The target was U19-ctenitoxin-Pn1a: QWIPGQSCTNADCGEGQCCTGGSYNRHCQSLSDDGKPCQRPNKYDEYKFGCPCKEGLMCQVINYCQKK

The starting binder was a nanobody, numbered sequentially like the target: QVQLVESGGGLVQAGGSLRLSCAASGFTSSINLLRWYRQAPGKEREWVAAIRIVDDITYYADSVKGRFTISRDNAKNTVYLQMNSLKPEDTAVYYCNVRAIGSSSSLREYWGQGTQVTVSA

Backbone model:
């Protein structure tokens, strides 16, 4: 179970979260809501600049979540 | 479309072993991460182990390192959790969880129905 203040791994965040951040300061963060910044999902499930969008939304070319 | 079916749970004495399976079916999206979670009565669901499908890199919670091993069949979307040296504290319903990338670069998560593991003293 991930604890705030420790770096996360790709796998150990909870439901509806992703592991994101720089190489030293990685943390679990909720998937992005409508209108918020995002990063597109990738096959490695690795993120640096935010999270993928919540289900039902998609991360548009401007890197903000929008309804499909 | 995607269904996750866990199997292999049961009753075992402390010190024993069980092998769980998670079979994924349906071909509407690519699976990128398969995880095992467990939930004991009255507790929150906790992460146990994971395998990243693109490169088979595995991850384990500290509480199970050295006792549990996750693996998969190269030709199938089936993942196994080998649980050795079981303790009563491992008693829980074990769930398979999948992250997949769907159309339009959307992230999807799927959960199985769970399989009960009971470890008696």
């Amino acid at each position: 179970q991930w604890i705030p203040g420790q770096s996360c791994t790709n796998a150990d965040c909870g439901e509806g979260q992703c592991c994101t951040g720089g190489s030293y300061n990685r943390h679990c963060q909720s998937l992005s809501d409508d209108g918020k910044p995002c990063q597109r999902p990738n096959k490695y499930d690795e993120y640096k600049f935010g999270c993928p969008c919540k289900e039902g939304l998609m991360c548009q070319v401007i890197n903000y979540c929008q309804k499909k | 479309q995607v269904q996750l079916v866990e199997s292999g749970g049961g009753l075992v004495q402390a010190g024993g072993s069980l092998r769980l399976s998670c079979a994924a079916s349906g071909f509407t999206s690519s699976i990128n991460l398969l995880r095992w979670y467990r939930q004991a009565p009255g507790k929150e669901r906790e992460w146990v182990a994971a395998i990243r499908i693109v490169d088979d890199i595995t991850y384990y919670a500290d509480s199970v390192k050295g006792r549990f091993t996750i693996s998969r069949d190269n030709a199938k979307n089936t993942v196994y959790l080998q649980m050795n040296s079981l303790k009563p504290e491992d008693t829980a319903v074990y769930y398979c969880n999948v992250r997949a990338i769907g159309s339009s670069s959307s992230l999807r998560e799927y959960w199985g129905q769970g399989t009960q593991v009971t470890v008696s003293a």

Nothing here was measured; every structure and outcome is a computed prediction.

## Round 1: Positions 33, 104 and 108

The binder's Leu33, in CDR1, grazed the target's Asn10, Ala11 and Asp45. In CDR3, Ser104 rested against target Met58, and Arg108 formed a salt bridge with Glu55. Leucine 33 to isoleucine, serine 104 to threonine and arginine 108 to glutamine: a far worse predicted binder. The variant could not be placed reliably, perhaps because glutamine cannot replace the charge pairing. The starting design remained the incumbent.

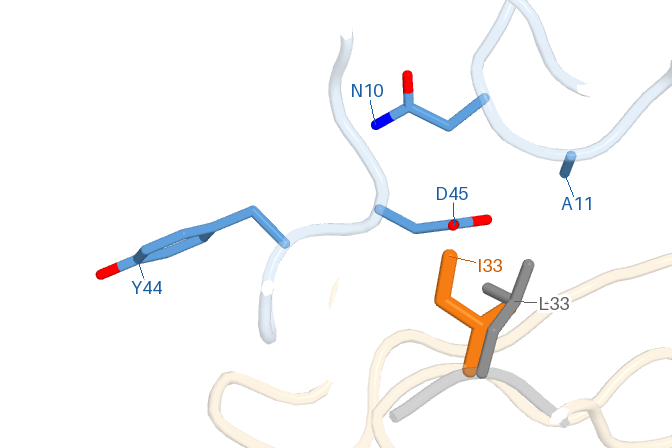
Leucine 33 to isoleucine, overlaid on the incumbent's pose near target Ala11 and Asp45, with the old side chain gray, the new one orange and target residues blue. Throughout, dashed lines are the polar contacts of just the one model drawn; the text counts only contacts that most of the models share.

## Round 2: Positions 99, 105 and 106

In CDR3, arginine 99 went to tyrosine, serine 105 to tyrosine and serine 106 to glycine. Arg99 had bonded to the target's Gln17 backbone and Asp45, while both serines brushed target Pro41. As a result of these mutations, predicted affinity decreased sharply, and they were dropped. No convincing complex emerged, plausibly because tyrosine cannot balance Asp45's charge.

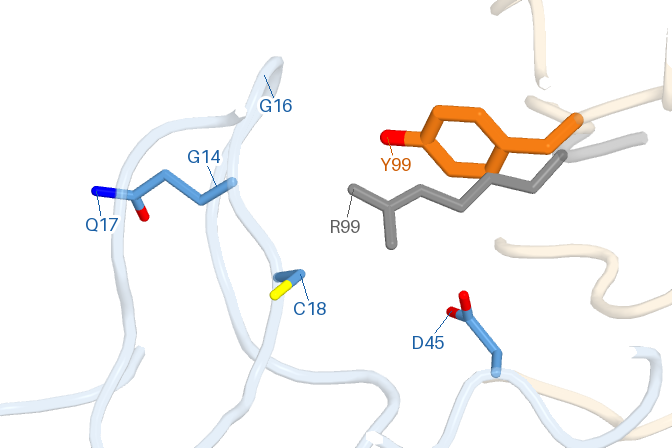
Arginine 99 to tyrosine, overlaid on the incumbent's pose near target Gln17 and Asp45.

## Round 3: Positions 55 and 101

CDR2's Asp55 skimmed the target's Tyr44, and CDR3's Ile101 lay against Pro41 and Asn42. With aspartate 55 to methionine and isoleucine 101 to threonine in place, predicted binding fell steeply. The pose was uncertain, and the incumbent stayed. Smaller, polar threonine may have covered the proline ring poorly.

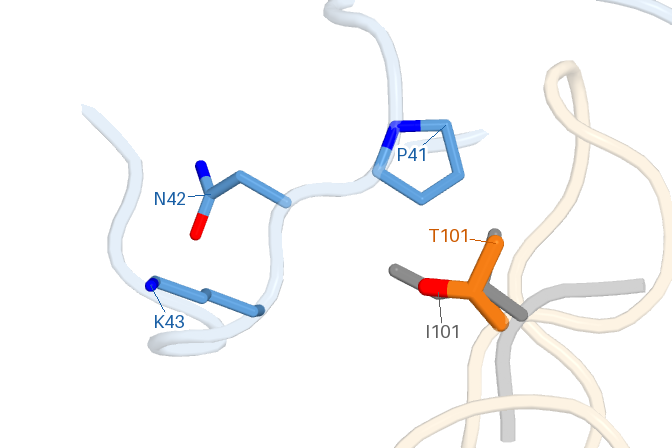
Isoleucine 101 to threonine, near target Pro41 and Asn42.

## Round 4: Positions 32 and 107

Asparagine 32 went to glutamate and leucine 107 to isoleucine. Asn32, in CDR1, had hydrogen-bonded to the target's Asn42 backbone and touched Lys43; Leu107, in CDR3, had nestled among target Leu31, Pro41 and Pro52. The modelled interaction suffered badly, leaving no dependable pose, and neither mutation was kept. Placing a charge against the target's backbone may have been costly.

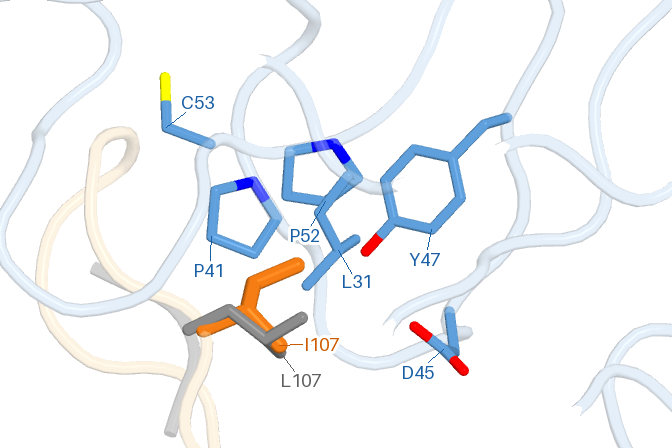
Leucine 107 to isoleucine, overlaid on the incumbent's pose near target Leu31, Pro41 and Pro52.

## Round 5: Positions 59, 99 and 104

The mutations were tyrosine 59 to phenylalanine, arginine 99 to valine and serine 104 to aspartate. CDR2's Tyr59 had leaned on the target's Thr9 and Ala11, with Arg99 at Gln17 and Asp45, and Ser104 at Met58. So edited, the binder was expected to bind far less strongly and was discarded. Its placement was unclear, but losing Arg99 was again a suspect.

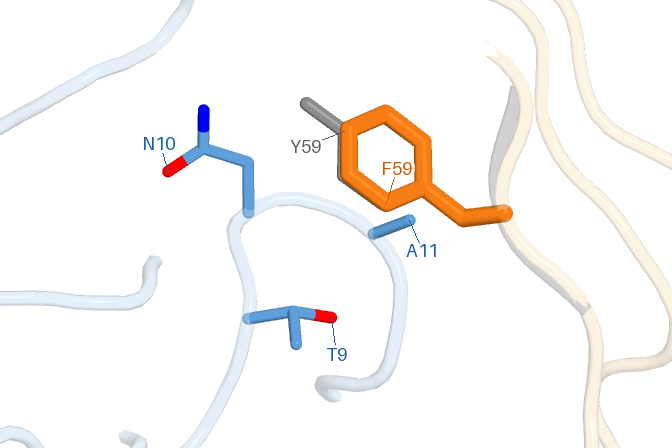
Tyrosine 59 to phenylalanine, overlaid on the incumbent's pose near target Thr9 and Ala11.

## Round 6: Positions 107 and 109

Leu107 occupied the target's leucine and proline patch, while nearby Glu109 lightly touched target Glu15, Gly16 and Glu55. Leucine 107 to isoleucine and glutamate 109 to serine: essentially no change in predicted binding, so the incumbent held. Ile107 kept the prolines but lost Leu31, and Ser109 only grazed Glu15. The patch apparently accepted either hydrophobic shape, pointing to Glu32 as the trouble in round 4.

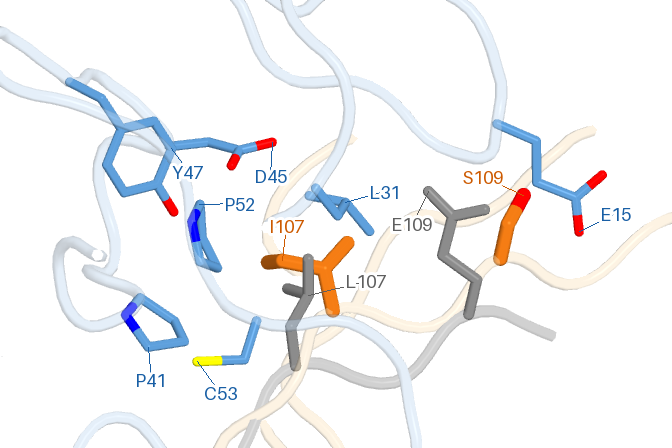
Leucine 107 to isoleucine and glutamate 109 to serine, near target Glu15, Pro41 and Pro52.

## Round 7: Positions 33 and 106

Leucine 33 went to phenylalanine and serine 106 to proline. Both originals had made only glancing contacts, Leu33 around the target's Ala11 and Ser106 with Pro41, Leu57 and Lys68. As a result of the pair, computed affinity decreased greatly, and it was rejected. With no trustworthy pose, ring bulk and a stiffened CDR3 were only guesses at the cause.

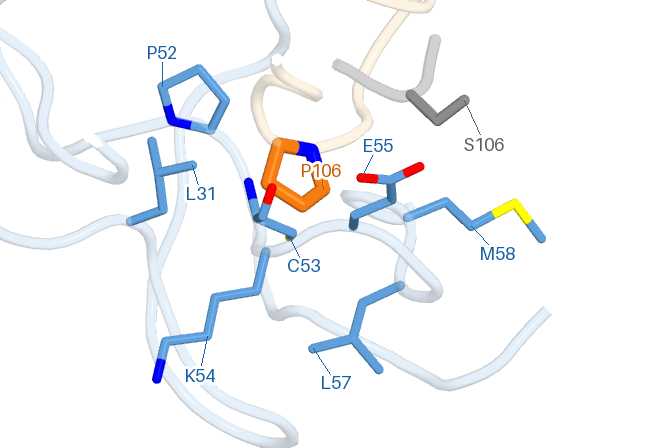
Serine 106 to proline, overlaid on the incumbent's pose near target Glu55 and Leu57.

## Round 8: Positions 30 and 109

CDR1's Ser30 had no stable contact, and Glu109 sat loosely by the target's Glu15. With serine 30 to glutamate and glutamate 109 to aspartate in place, predicted binding rose, making this the new incumbent.

Glu30 brushed the target's Lys43, suggesting a weak charge attraction, and Asp109 settled against Glu15. Binder Arg99 gained a hydrogen bond to the Gly14 backbone, although Leu107 lost Pro41 and Trp111 fitted less closely against Glu15. Since aspartate and glutamate repel, any benefit at 109 was probably one of fit.

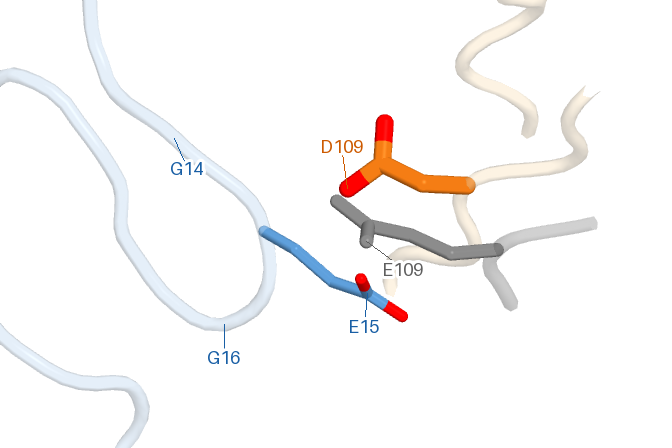
Glutamate 109 to aspartate, near target Gly14, Glu15 and Gly16.

## Round 9: Positions 35 and 101

Arginine 35 went to phenylalanine and isoleucine 101 to valine. CDR1's Arg35 had hydrogen-bonded to the target's backbone at Ala11 and Cys13, and Ile101 had covered Pro41 and Asn42. The predicted interaction suffered heavily, with no credible pose, and the incumbent stood. Phenylalanine's side chain cannot donate hydrogen bonds, which seemed a greater loss than valine's missing carbon.

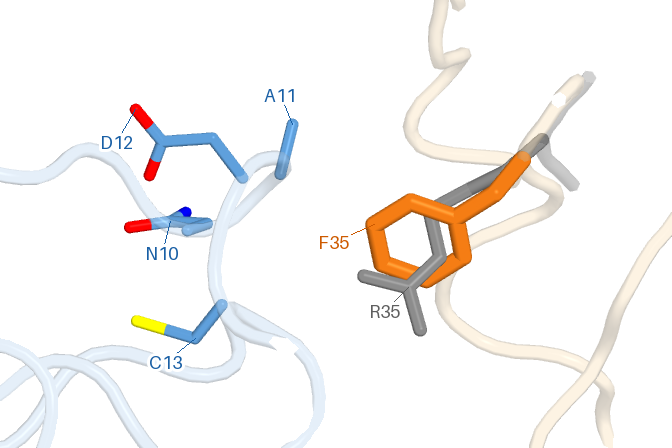
Arginine 35 to phenylalanine, overlaid on the incumbent's pose near target Ala11 and Cys13.

## Round 10: Positions 30 and 57

Glutamate 30 went back to serine, and isoleucine 57 to glutamate. Glu30 had skimmed the target's Lys43, while CDR2's Ile57 had no lasting partner. This version was predicted to bind less strongly and was set aside. Neither new residue engaged the target, and the binder's Arg99, Asp109 and Trp111 lost interactions around Gly14 and Glu15. That was consistent with Glu30 helping, though Glu57 could equally have hurt.

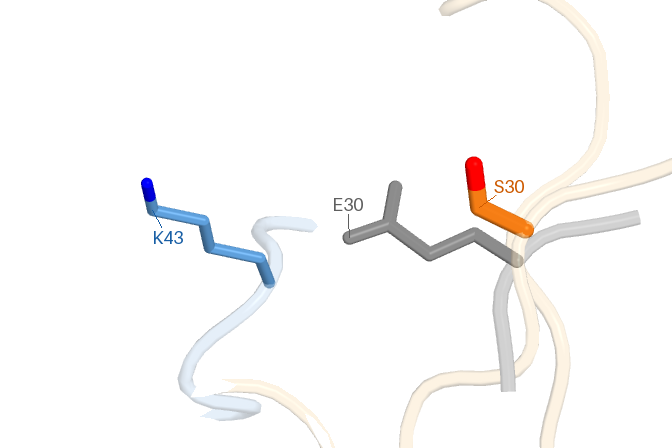
Glutamate 30 to serine, near target Lys43.

## Round 11: Positions 32 and 107

Asn32 still met the target's Asn42 and Lys43, and Leu107 touched target Leu31 and Pro52. Asparagine 32 to valine and leucine 107 to isoleucine: a better predicted binder, and the new incumbent.

Val32 gave up the hydrogen bond but stayed against Lys43, whose long hydrocarbon stem can suit a nonpolar neighbor. Ile107 reached Leu31, Pro41 and Pro52 together. Better hydrophobic packing was the likely gain, though neither mutation was tested alone.

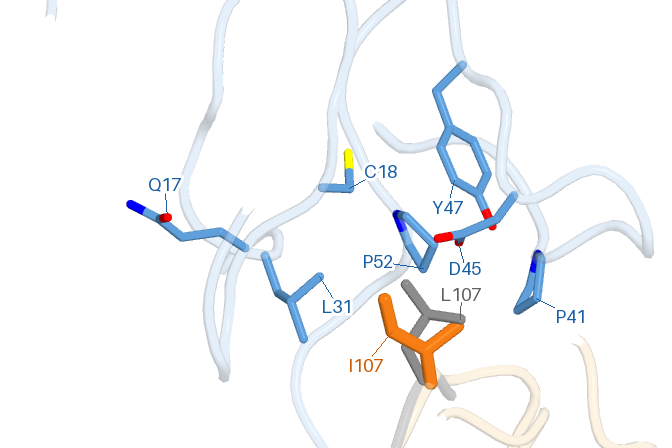
Leucine 107 to isoleucine, near target Leu31, Pro41 and Pro52.

## Round 12: Positions 57, 58 and 103

The mutations were isoleucine 57 to valine and threonine 58 to isoleucine in CDR2, and serine 103 to aspartate in CDR3. None of the originals touched the target consistently. As a result of the trio, predicted affinity increased, and all three were carried forward.

Asp103 formed a salt bridge with the target's Lys68. Beside it, binder Ser104 hydrogen-bonded to Arg40, while Ser105 lay against Met58 and paired backbones with Cys53. The new charge pair may have steadied the loop, although indirect help from Val57 and Ile58, still out of contact, remained possible.

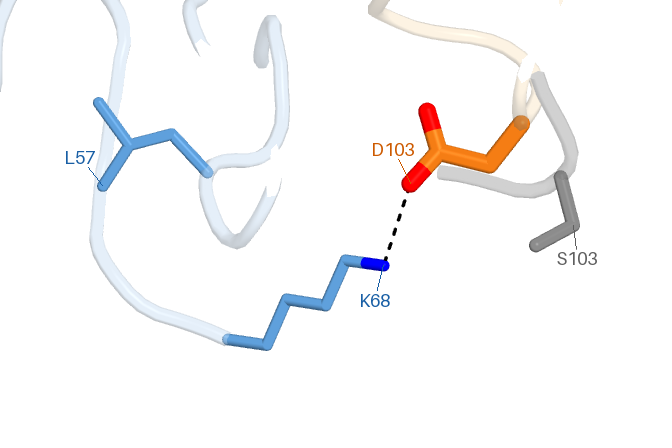
Serine 103 to aspartate, near target Leu57 and Lys68.

## Round 13: Positions 33, 104 and 106

By now Leu33 rested on the target's Ala11 and Asp45, Ser104 bonded to Arg40, and Ser106 touched Glu55. With leucine 33 to glycine, serine 104 to alanine and serine 106 to leucine in place, modelled binding fell sharply, and the incumbent stayed.

Gly33 lost contact, Ala104 merely brushed Met58, and Leu106 remained on Glu55. Binder Arg35 and Arg52 also lost hydrogen bonds to the backbones of Ala11 and Tyr44. Removing leucine may have left a cavity, compounding the loss of Ser104's hydroxyl.

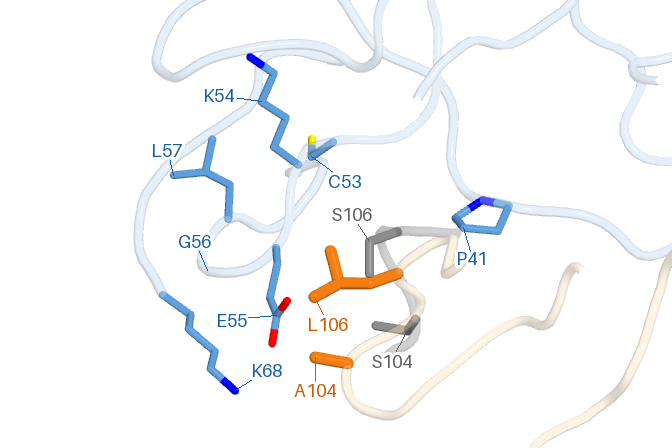
Serine 106 to leucine and serine 104 to alanine, near target Pro41, Glu55 and Leu57.

## Round 14: Positions 33, 52 and 104

Leucine 33 went to threonine, arginine 52 to histidine and serine 104 to glycine. Leu33 and Ser104 held the contacts just described, while CDR2's Arg52 lay along the target's Tyr44, bonded to its backbone and paired with Glu46. The computed interaction suffered severely, and the variant, lacking a reliable pose, was dropped. Shorter, mostly neutral histidine probably could not do arginine's jobs.

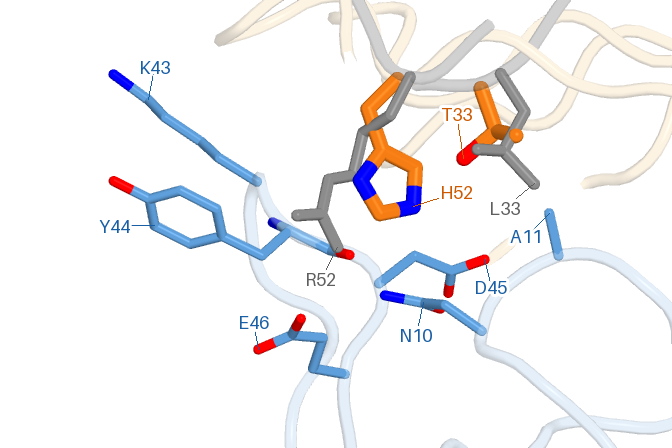
Arginine 52 to histidine and leucine 33 to threonine, near target Ala11, Tyr44 and Glu46.

## Round 15: Positions 100 and 102

Alanine 100 went to serine and glycine 102 to tyrosine, at CDR3 sites with no regular target contact. The edited binder was expected to bind about as strongly, so the incumbent was retained. Tyr102 reached the target's Glu55 and Ser100 stayed clear, but binder Ser104 lost its bond to Arg40. Gains and losses may have cancelled.

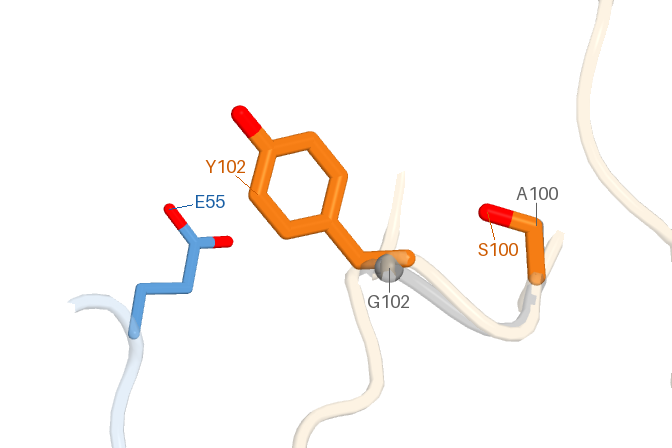
Glycine 102 to tyrosine and alanine 100 to serine, near target Glu55.

## Round 16: Positions 32, 33 and 99

Val32 touched the target's Lys43, Leu33 met Ala11 and Asp45, and Arg99 linked Asp45 with the Gly14 and Gln17 backbones. Valine 32 to threonine, leucine 33 to asparagine and arginine 99 to lysine: a worse predicted binder, which was not kept.

Thr32 stayed on Lys43, and Asn33 traded its packing for a hydrogen bond to Asp45. Lys99 preserved the salt bridge but lost the backbone bonds, suggesting that arginine's broad, forked tip offered more than charge.

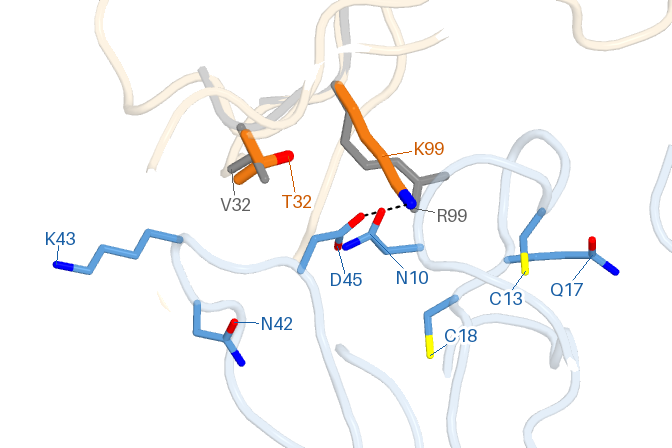
Arginine 99 to lysine and valine 32 to threonine, near target Gln17, Lys43 and Asp45.

## Round 17: Positions 99 and 108

Arginine 99 went to lysine and arginine 108 to glutamine, at the sites paired with the target's Asp45 and Glu55. As a result of these mutations, predicted affinity decreased markedly, and the incumbent held. Lys99 again missed the backbone bonds, Gln108 lost contact, and binder Ile107 slipped off target Leu31. The steeper drop than in round 16 suggested that the Glu55 salt bridge mattered too.

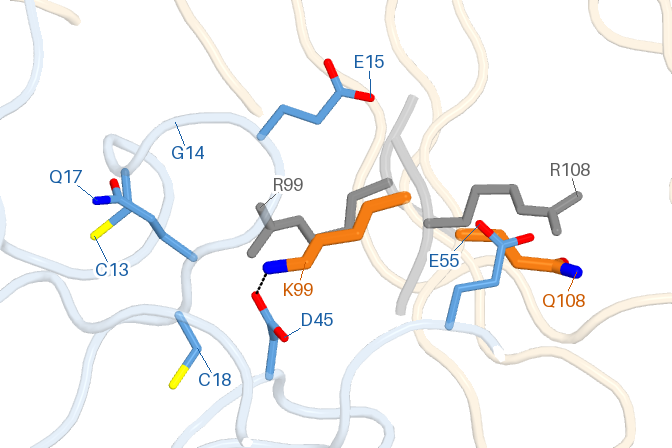
Arginine 99 to lysine and arginine 108 to glutamine, near target Gln17, Asp45 and Glu55.

## Round 18: Positions 101, 104 and 106

Ile101 sat on the target's Pro41, Ser104 bonded to Arg40, and Ser106 adjoined Glu55. With isoleucine 101 to aspartate, serine 104 to threonine and serine 106 to histidine in place, predicted binding fell a long way, and the variant was rejected. No clear pose formed; a charge against proline and a crowded loop were both plausible causes.

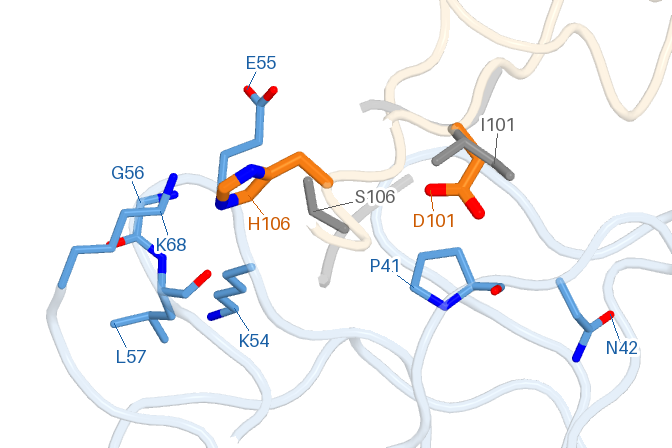
Serine 106 to histidine and isoleucine 101 to aspartate, overlaid on the incumbent's pose near target Pro41 and Glu55.

## What the target wants

The best design came from round 12, carrying Glu30, Val32, Val57, Ile58, Asp103, Ile107 and Asp109. It was predicted to bind far better than the start, with moderate confidence in its interface.

Its sequence was: QVQLVESGGGLVQAGGSLRLSCAASGFTSEIVLLRWYRQAPGKEREWVAAIRIVDDVIYYADSVKGRFTISRDNAKNTVYLQMNSLKPEDTAVYYCNVRAIGDSSSIRDYWGQGTQVTVSA

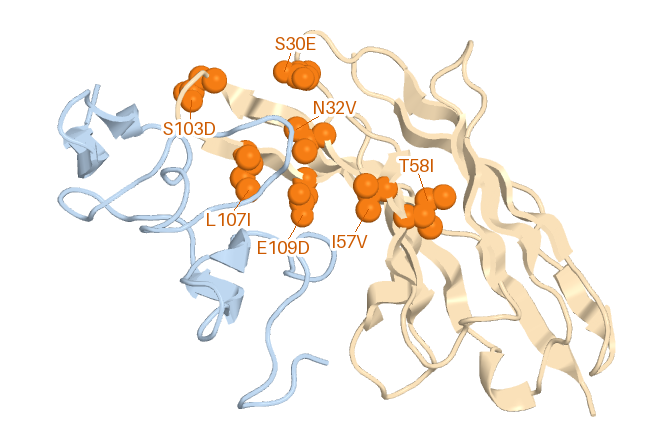
The final complex, with the target pale blue, the binder pale orange and side chains differing from the start as orange spheres.

The predictions favored arginines at binder positions 35, 52, 99 and 108: the first for the target's backbone at Ala11 and Cys13, the others for its acidic Glu46, Asp45 and Glu55, respectively. Acidic binder residues suited the target's lysines, with Asp103 at Lys68 and, more tentatively, Glu30 near Lys43.

They also favored aliphatic side chains at binder positions 32, 33, 101 and 107, against the target's Lys43, Ala11, Pro41 and leucine and proline patch, respectively. Serines at 104 to 106 let CDR3 lie close, with hydrogen bonds to target Arg40 and the Cys53 and Cys59 backbones.

Because mutations always came in groups, individual blame remained uncertain. Still, the predictions argued against replacing those arginines, even with lysine at 99, putting acidic residues at 32 or 101, or disturbing Leu33, Ile101 and the CDR3 serines.